Scientist: The target is an excisionase family DNA binding protein from Microbacterium: MTRTAIGEVLPDILFVPEVAERLRRSVDSVRWLINTKQLKAAKLGGRVCVRSSDLEKFIEDAFAEAS

The starting nanobody, numbered sequentially along its chain, is: QLQLQESGPGLVKPSETLSLTCTVSGGSDSSYITIYGWIRQPPGKGLEWIGKIFLGFFPRYNPSLENRVTISVDTSKNQFSLKLSSVTAADTAVYYCARGELNIQTGELRSYRGQGTLVTVSS

Here is the predicted structure of the unmutated complex.
């Protein structure tokens, strides 16, 4: 567990609904990103999840590509 | 219309802490991911990023500054701040706050930068 700059505790692992919230995208859209290998993901107990560090890198890369 | 305004002391003594606040005014679209950042430009030199933060994640800092810098966000006041400790004359620069907004689905990027504020480190 790590802290954000606003003092929230950021979990190391995020599931698809939490990822969708952070990306401002629908759950289906997030699943599409994962299925097309645009967002790195893994499985934990059969459920799809994303490391918070991998999600942050995805966002960082998207900003770099858009600029 | 979204606007950014830097505020804080323009003169800081050596060894003390430089402290700036950026106030964000105007509306924003909740469909965008937001990044905040601080950049500076020392006299006669190019722009240097200081640090950046995606809301909901850790701040990332320029490695040359990371042991002296803290960026924080106060969402209730629409403000984000910079603290740079143990300043020297080398920290004299124009400081700018910046905000980026990205729609991940479309790739649309919106960028905003304040007018800048000169901070002089001097006895």
């Amino acid at each position: 567990m790590t802290r954000t700059a606003i003092g929230e505790v950021l979990p190391d692992i995020l599931f698809v609904p939490e990822v969708a919230e952070r990306l401002r995208r629908s759950v289906d859209s997030v699943r599409w990103l994962i299925n097309t290998k645009q967002l790195k993901a893994a499985k934990l107990g059969g459920r799809v999840c994303v490391r918070s560090s991998d999600l942050e890198k995805f966002i960082e890369d998207a900003f770099a590509e858009a600029s | 219309q979204l606007q950014l305004q830097e505020s804080g002391p323009g003169l800081v003594k050596p060894s003390e802490t430089l402290s700036l606040t950026c106030t964000v005014s105007g509306g924003s679209d909740s469909s965008y991911i937001t990044i905040y950042g601080w950049i500076r430009q020392p006299p006669g030199k190019g722009l240097e990023w200081i640090g950046k933060i995606f809301l909901g994640f850790f701040p990332r800092y320029n490695p040359s500054l990371e042991n002296r810098v803290t960026i924080s966000v106060d969402t209730s006041k629409n403000q984000f701040s910079l603290k740079l400790s143990s300043v020297t004359a080398a920290d004299t620069a124009v400081y700018y706050c910046a905000r980026g907004e990205l729609n991940i689905q479309t790739g649309e990027l919106r960028s905003y930068r304040g007018q800048g504020t000169l901070v002089t480190v001097s006895s």

The structures and binding outcomes here are all computed predictions, with no experimental measurements behind them.

The first design swaps G to I at position 56 and P to W at position 59, both in CDR2. The glycine grazes target T4, L10 and R22, and the proline rests on target A5. Does this improve binding?

Colleague: No, predicted binding is about the same, so the start remains the running best. The tryptophan covers target R3, T4 and A5, while binder F58 leaves target T2 and R3 for E56, I59 and E60. The gains and losses may cancel.

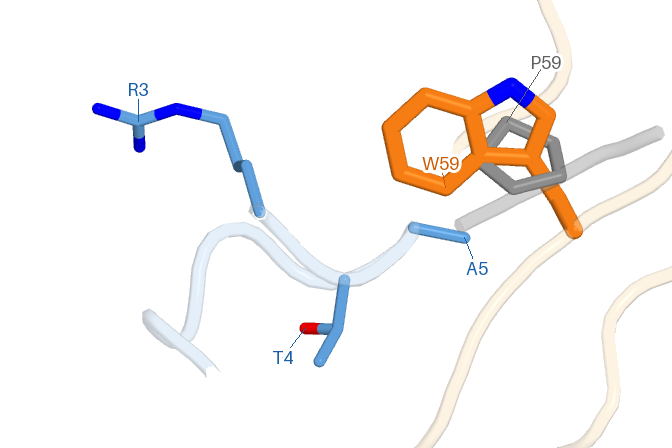
P to W at position 59 beside target R3, T4 and A5, with the old side chain gray, the new one orange and target residues blue. Here and below, any dashes link polar atoms that lie close in one sampled model; a bond that most other predictions lack is treated as absent in the text.

Scientist: Binder F54, in CDR2, lies against target E56, I59, E60 and F63. Would F to M at position 54 bind more weakly or more strongly?

Colleague: Probably neither; the predictions are roughly equal, and the phenylalanine stays. Methionine keeps only target E56 and I59, suggesting that the ring's other contacts add little.

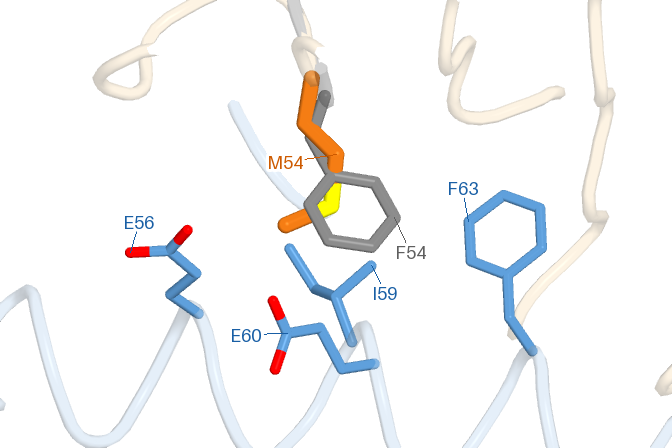
F to M at position 54, with target E56, I59, E60 and F63.

Scientist: In CDR1, binder I33 nestles against target L23, I59 and F63. Tell me whether I to N at position 33 loses or gains affinity.

Colleague: It loses predicted affinity and is dropped. There is no reliable model of the complex, but a polar amide probably suits this hydrophobic patch poorly.

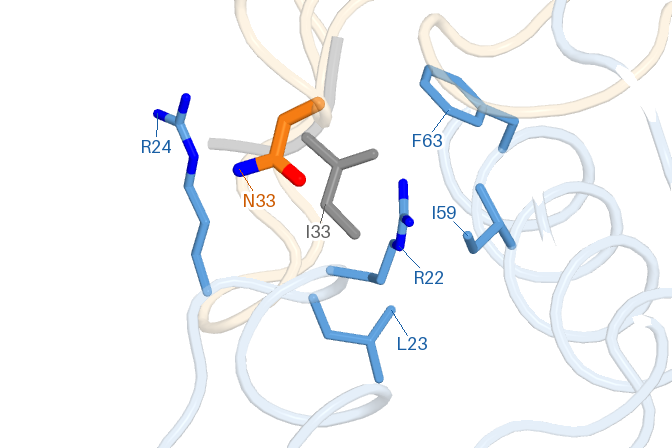
I to N at position 33, with target L23, I59 and F63.

Scientist: Next come S to W at position 31, F to H at position 57 and L to I at position 102, one in each CDR. The serine brushes target R24, the phenylalanine contacts target L10, L55, E56 and I59, and the leucine meets target A62 and F63. Is the interaction likely to be reinforced?

Colleague: No, it is predicted to be undermined, so none is kept. The binder's placement is uncertain. Putting a smaller, more polar ring among hydrophobic residues at position 57 could be costly, but this design cannot separate the swaps.

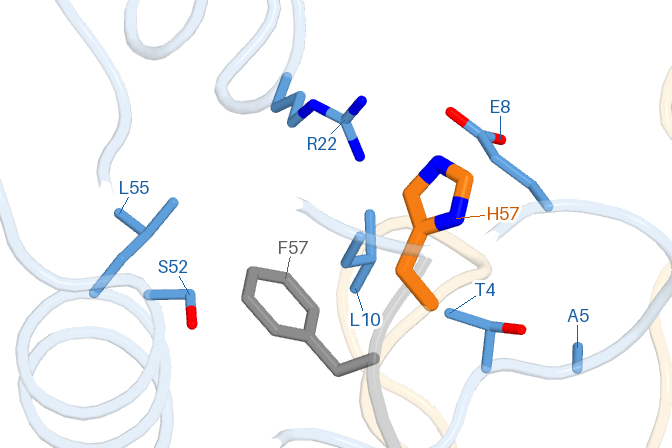
F to H at position 57, with target residues including A5, L10, R22 and L55.

Scientist: Binder I104, in CDR3, touches target R25 and F58. Does I to L at position 104 improve binding?

Colleague: Yes, it is a predicted improvement and becomes the running best. Leucine keeps both contacts and adds target L23. It branches farther from the backbone, which may let it fill this spot better.

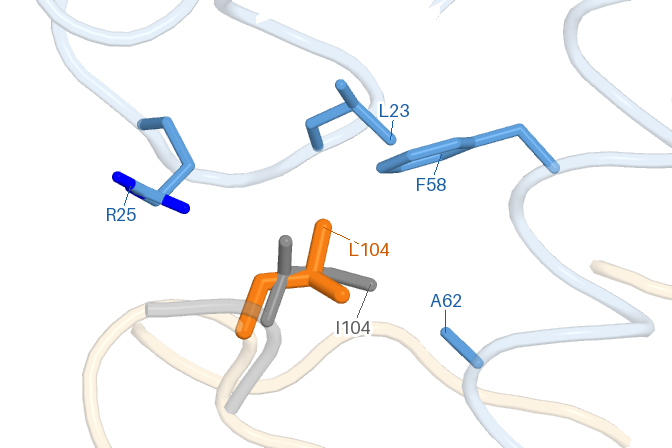
I to L at position 104, with target L23, R25, F58 and A62.

Scientist: Now take F to S at position 58 in CDR2 and G to K at position 107 in CDR3. The phenylalanine lies along target T2, R3 and T4, and the glycine skims target A66. Would binding be weaker or stronger?

Colleague: Stronger, by prediction, and both swaps carry forward. The serine only grazes target L10 and E56, and the lysine just reaches target A66. These contacts don't explain the gain, and neither swap can be credited alone.

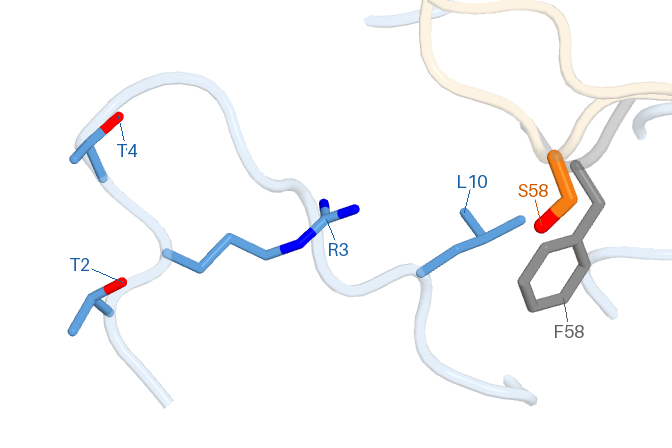
F to S at position 58, with target T2, R3, T4 and L10.

Scientist: Binder L102 sits on target A62 and F63. Does L to I at position 102, by itself, lose or gain affinity?

Colleague: It loses computed affinity, so leucine stays. Isoleucine touches the same residues, and binder G56 gains a backbone hydrogen bond to target R22. However, binder I33 loses target F63, and binder L104 loses target F58. Branching next to the backbone may disturb the surrounding packing.

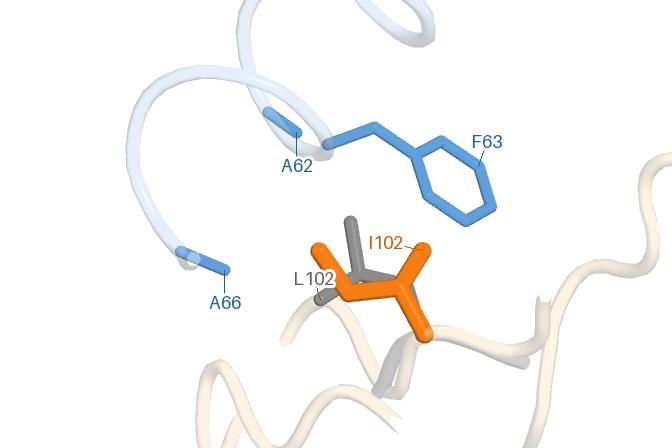
L to I at position 102, with target A62, F63 and A66.

Scientist: Binder L55, in CDR2, has no consistent contact with the target. Is L to E at position 55 likely to reinforce the interaction?

Colleague: Yes, that is the prediction, and this design becomes the running best. The glutamate forms a salt bridge with target R24, so charge pairing is the likely reason. Binder I33 also picks up target R24, and the backbones of binder F57 and target A5 form a hydrogen bond.

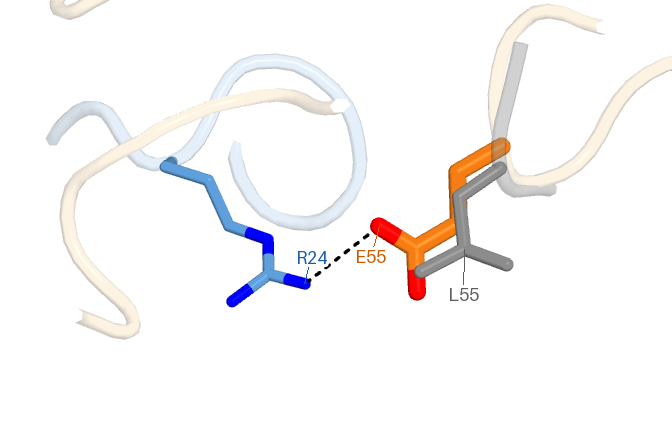
L to E at position 55, with target R24.

Scientist: Consider K to H at position 52 in CDR2, with N to D at position 103 and Q to D at position 105 in CDR3. The lysine makes a salt bridge with target E60, the asparagine has no stable target partner, and the glutamine leans on target R25. Is this an improvement?

Colleague: No, it is a large predicted regression and is discarded. Binder D105 forms a salt bridge with target R25, but binder H52 and D103 hold no lasting contact. The contacts just gained by binder I33 and F57 also disappear. Losing the bridge to target E60 may matter, though the aspartates could share the blame.

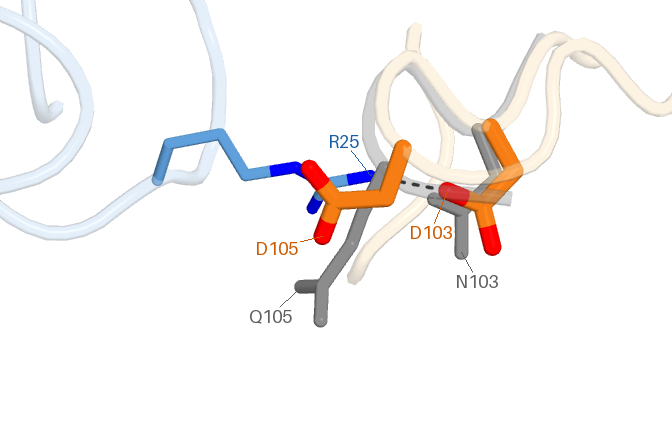
Q to D at position 105 and N to D at position 103, with target R25.

Scientist: Another design has F to I at position 54, P to T at position 59 and L to I at position 104. The phenylalanine covers target E56, I59, E60 and F63, the proline meets target A5, and the leucine touches target L23, R25 and F58. Would it bind more weakly or more strongly?

Colleague: Far more weakly, according to the prediction, so the running best stands. No dependable structure shows why. Undoing the favorable leucine at position 104 plausibly contributes, but the other swaps may too.

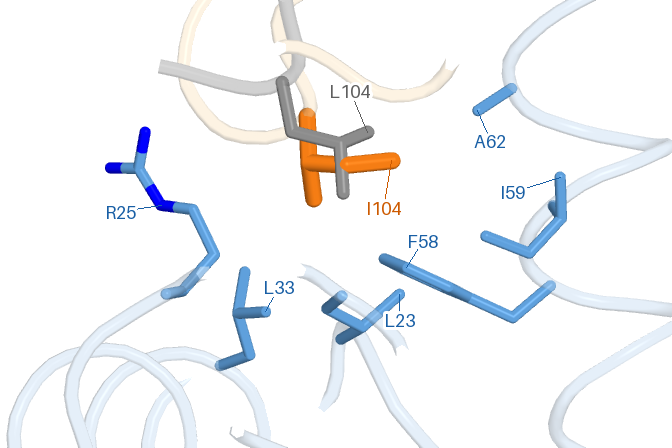
L to I at position 104, with target residues including L23, R25 and F58.

Scientist: Back to binder L102, against target A62 and F63. Tell me whether L to R at position 102 loses or gains affinity.

Colleague: It loses a great deal of predicted affinity and is set aside. Arginine keeps both contacts and hydrogen bonds to the backbone of target A62, but binder F57 loses its bond to target A5, and binder L109 loses target S67. Placing a charge against this hydrophobic surface probably costs more than the new bond repays.

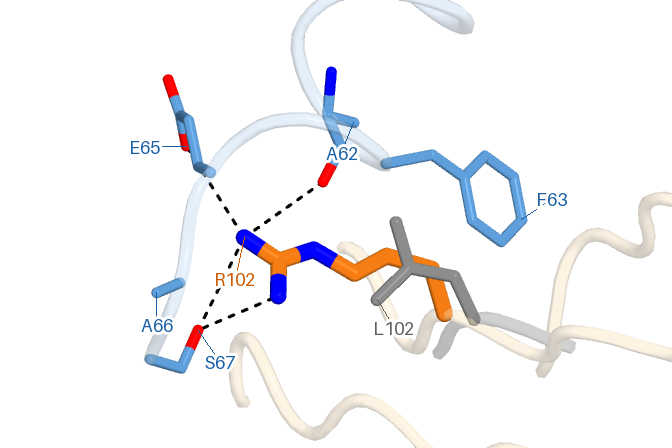
L to R at position 102, with target A62, F63, E65, A66 and S67.

Scientist: In CDR1, binder S30 makes a backbone hydrogen bond to target R24. Is S to A at position 30 likely to reinforce the interaction?

Colleague: No, modelled binding is left about as is, and serine stays. Alanine makes the same bond, which presumably needs no help from the hydroxyl.

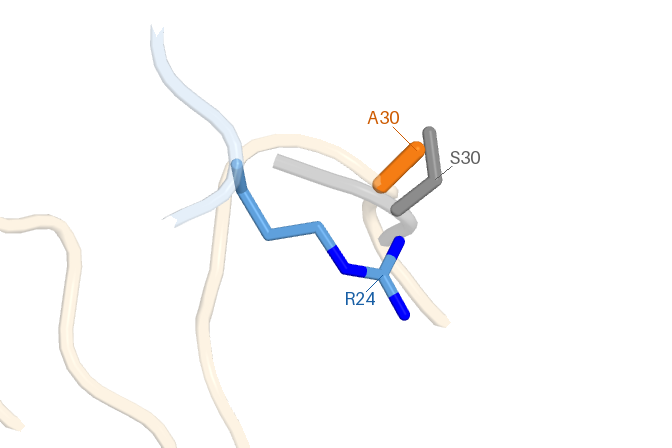
S to A at position 30, with target R24.

Scientist: Binder I33 now contacts target L23, R24, I59 and F63. Does I to L at position 33 improve binding?

Colleague: No, a regression is predicted, so isoleucine remains. Leucine keeps the hydrophobic partners but loses target R24. Since asparagine also fares worse, this site seems to need isoleucine's shape as well as its hydrophobicity.

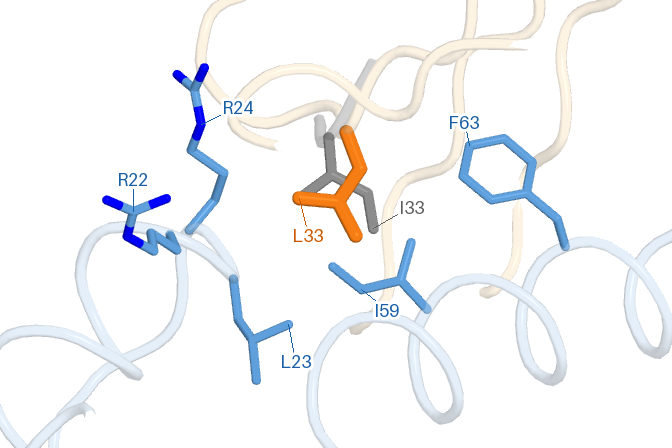
I to L at position 33, with target L23, R24, I59 and F63.

Scientist: In the running best, binder S58 hydrogen bonds to the backbone of target R3. Would S to I at position 58 weaken or strengthen binding?

Colleague: Probably neither; computed binding is roughly equal, and serine is retained. Isoleucine trades that bond for contact with target L10. Binder I33 loses target R24, binder F57 loses its bond to target A5, and binder P59 comes off that alanine too. The new hydrophobic contact may offset those losses.

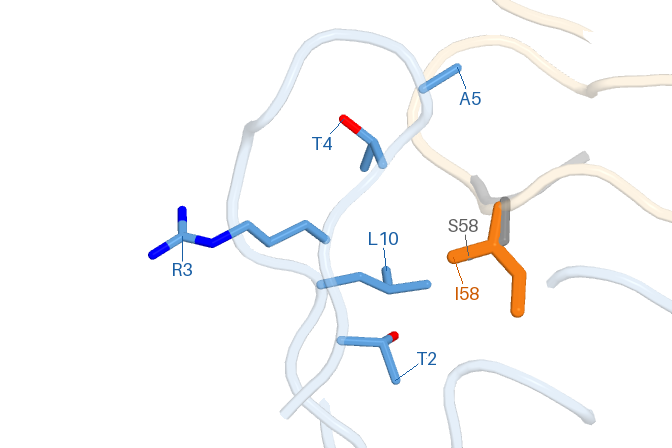
S to I at position 58, with target R3, T4, A5 and L10.

Scientist: Take Y to F at position 32 and I to M at position 35, both in CDR1, plus F to I at position 54. The tyrosine brushes target R24, the isoleucine rests on target F63, and the phenylalanine spans target E56, I59, E60 and F63. Is affinity lost or gained?

Colleague: Predicted affinity is gained, and all three swaps join the running best. Binder F32 still brushes target R24, binder M35 keeps target F63, and binder I54 holds only target I59. Binder I33 loses target R24. Flexible methionine might fit the aromatic ring better, but the contacts don't account for the gain or single out a swap.

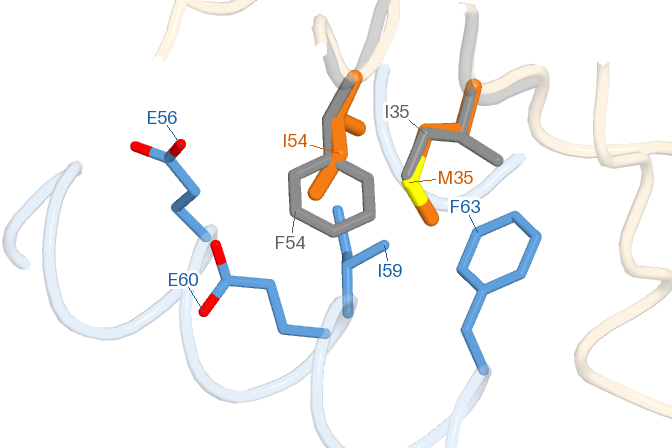
F to I at position 54 and I to M at position 35, with target E56, I59, E60 and F63.

Scientist: Next are I to Y at position 54, E to W at position 55 and, in CDR3, E to W at position 101. The isoleucine touches target I59, binder E55 pairs with target R24, and binder E101 grazes target F63. Is the interaction likely to be reinforced?

Colleague: No, it is predicted to be greatly undermined, so nothing carries forward. The tyrosine reaches target I59, E60 and F63, but binder W55 only skims target R24, and binder W101 only skims target F63. The salt bridge is gone, as is a backbone hydrogen bond from binder G56 to target R22. Those losses probably contribute, with the added bulk giving little back.

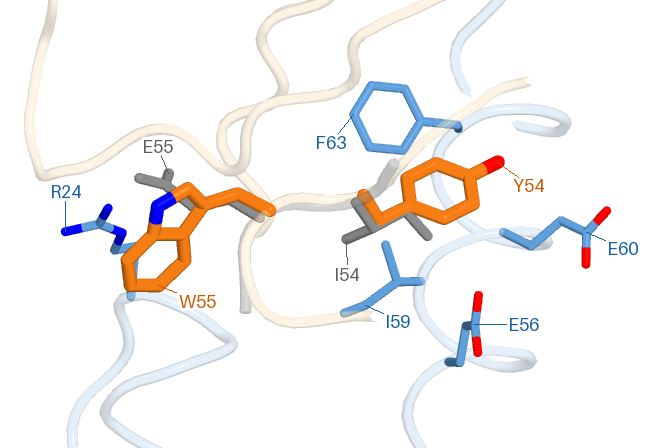
I to Y at position 54 and E to W at position 55, with target R24, I59, E60 and F63.

Scientist: Within CDR2, consider I to Y at position 53, I to L at position 54 and F to P at position 57. The isoleucines touch target A5 and I59, respectively. The phenylalanine contacts target R22, L55, E56 and I59, and bonds backbone to backbone with target A5. Does this improve binding?

Colleague: No, it is a large predicted regression and is not kept. The binder shifts on the target. The tyrosine finds no stable partner, the leucine meets target E56, I59 and E60, and the new proline meets target S52 and E56. The hydrogen bonds to target R3, A5 and R22 vanish, and binder P59 leaves target A5. Proline lacks both an aromatic ring and a backbone NH, so it is a plausible cause, though not an isolated one.

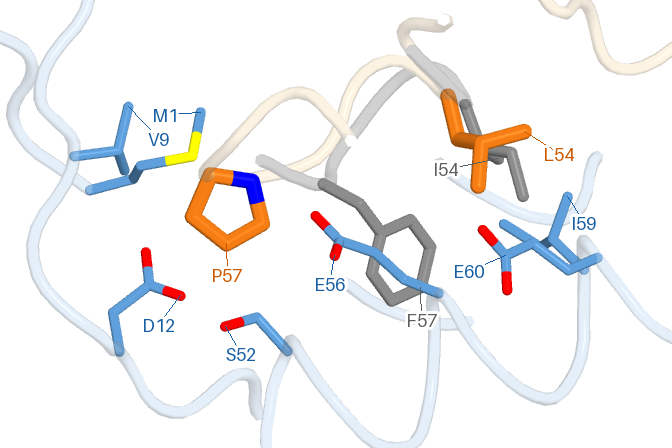
F to P at position 57 and I to L at position 54, with the old binder laid onto the new pose near target S52, E56, I59 and E60.

Scientist: Which design ranks highest overall?

Colleague: The one carrying binder F32, M35, I54, E55, S58, L104 and K107. It is predicted to bind far better than the start, with a confidently modelled interface: QLQLQESGPGLVKPSETLSLTCTVSGGSDSSFITMYGWIRQPPGKGLEWIGKIIEGFSPRYNPSLENRVTISVDTSKNQFSLKLSSVTAADTAVYYCARGELNLQTKELRSYRGQGTLVTVSS

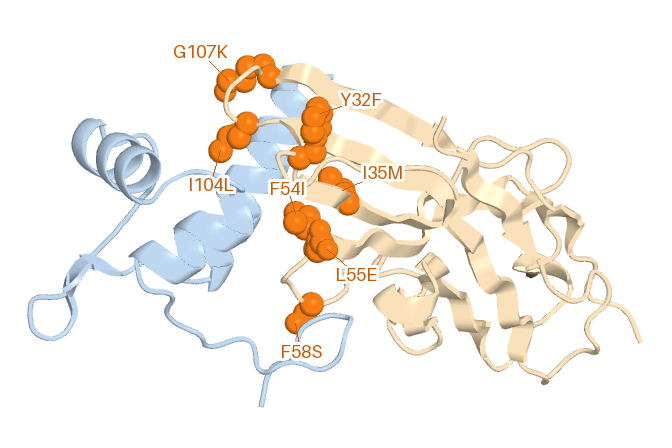
The whole final complex, with the target pale blue, the binder pale orange and side chains that differ from the start as orange spheres.

Scientist: What does this target want from a binder?

Colleague: The predictions favor closely fitted hydrophobic side chains over the helical surface formed by target L23, F58, I59, A62 and F63. On the binder, that means isoleucine at 33 and leucine at 102 and 104, with M35, F57 and L109 extending the packing. Position 54 is more forgiving, accommodating phenylalanine, methionine or, in the best design, isoleucine.

Around that patch, they favor complementary charges: binder E55 with target R24, alongside binder K52 with target E60 and binder R60 with target E56, although only the first pair is tested alone. The best design also has hydrogen bonds from binder G56, F57 and S58 to target R22, A5 and R3, respectively.

They argue against asparagine at binder position 33, arginine at 102, and treating leucine and isoleucine as interchangeable. Designs that replace binder K52, E55 or F57 also fare worse, though always with other swaps present, so those residues are the safer ones to keep.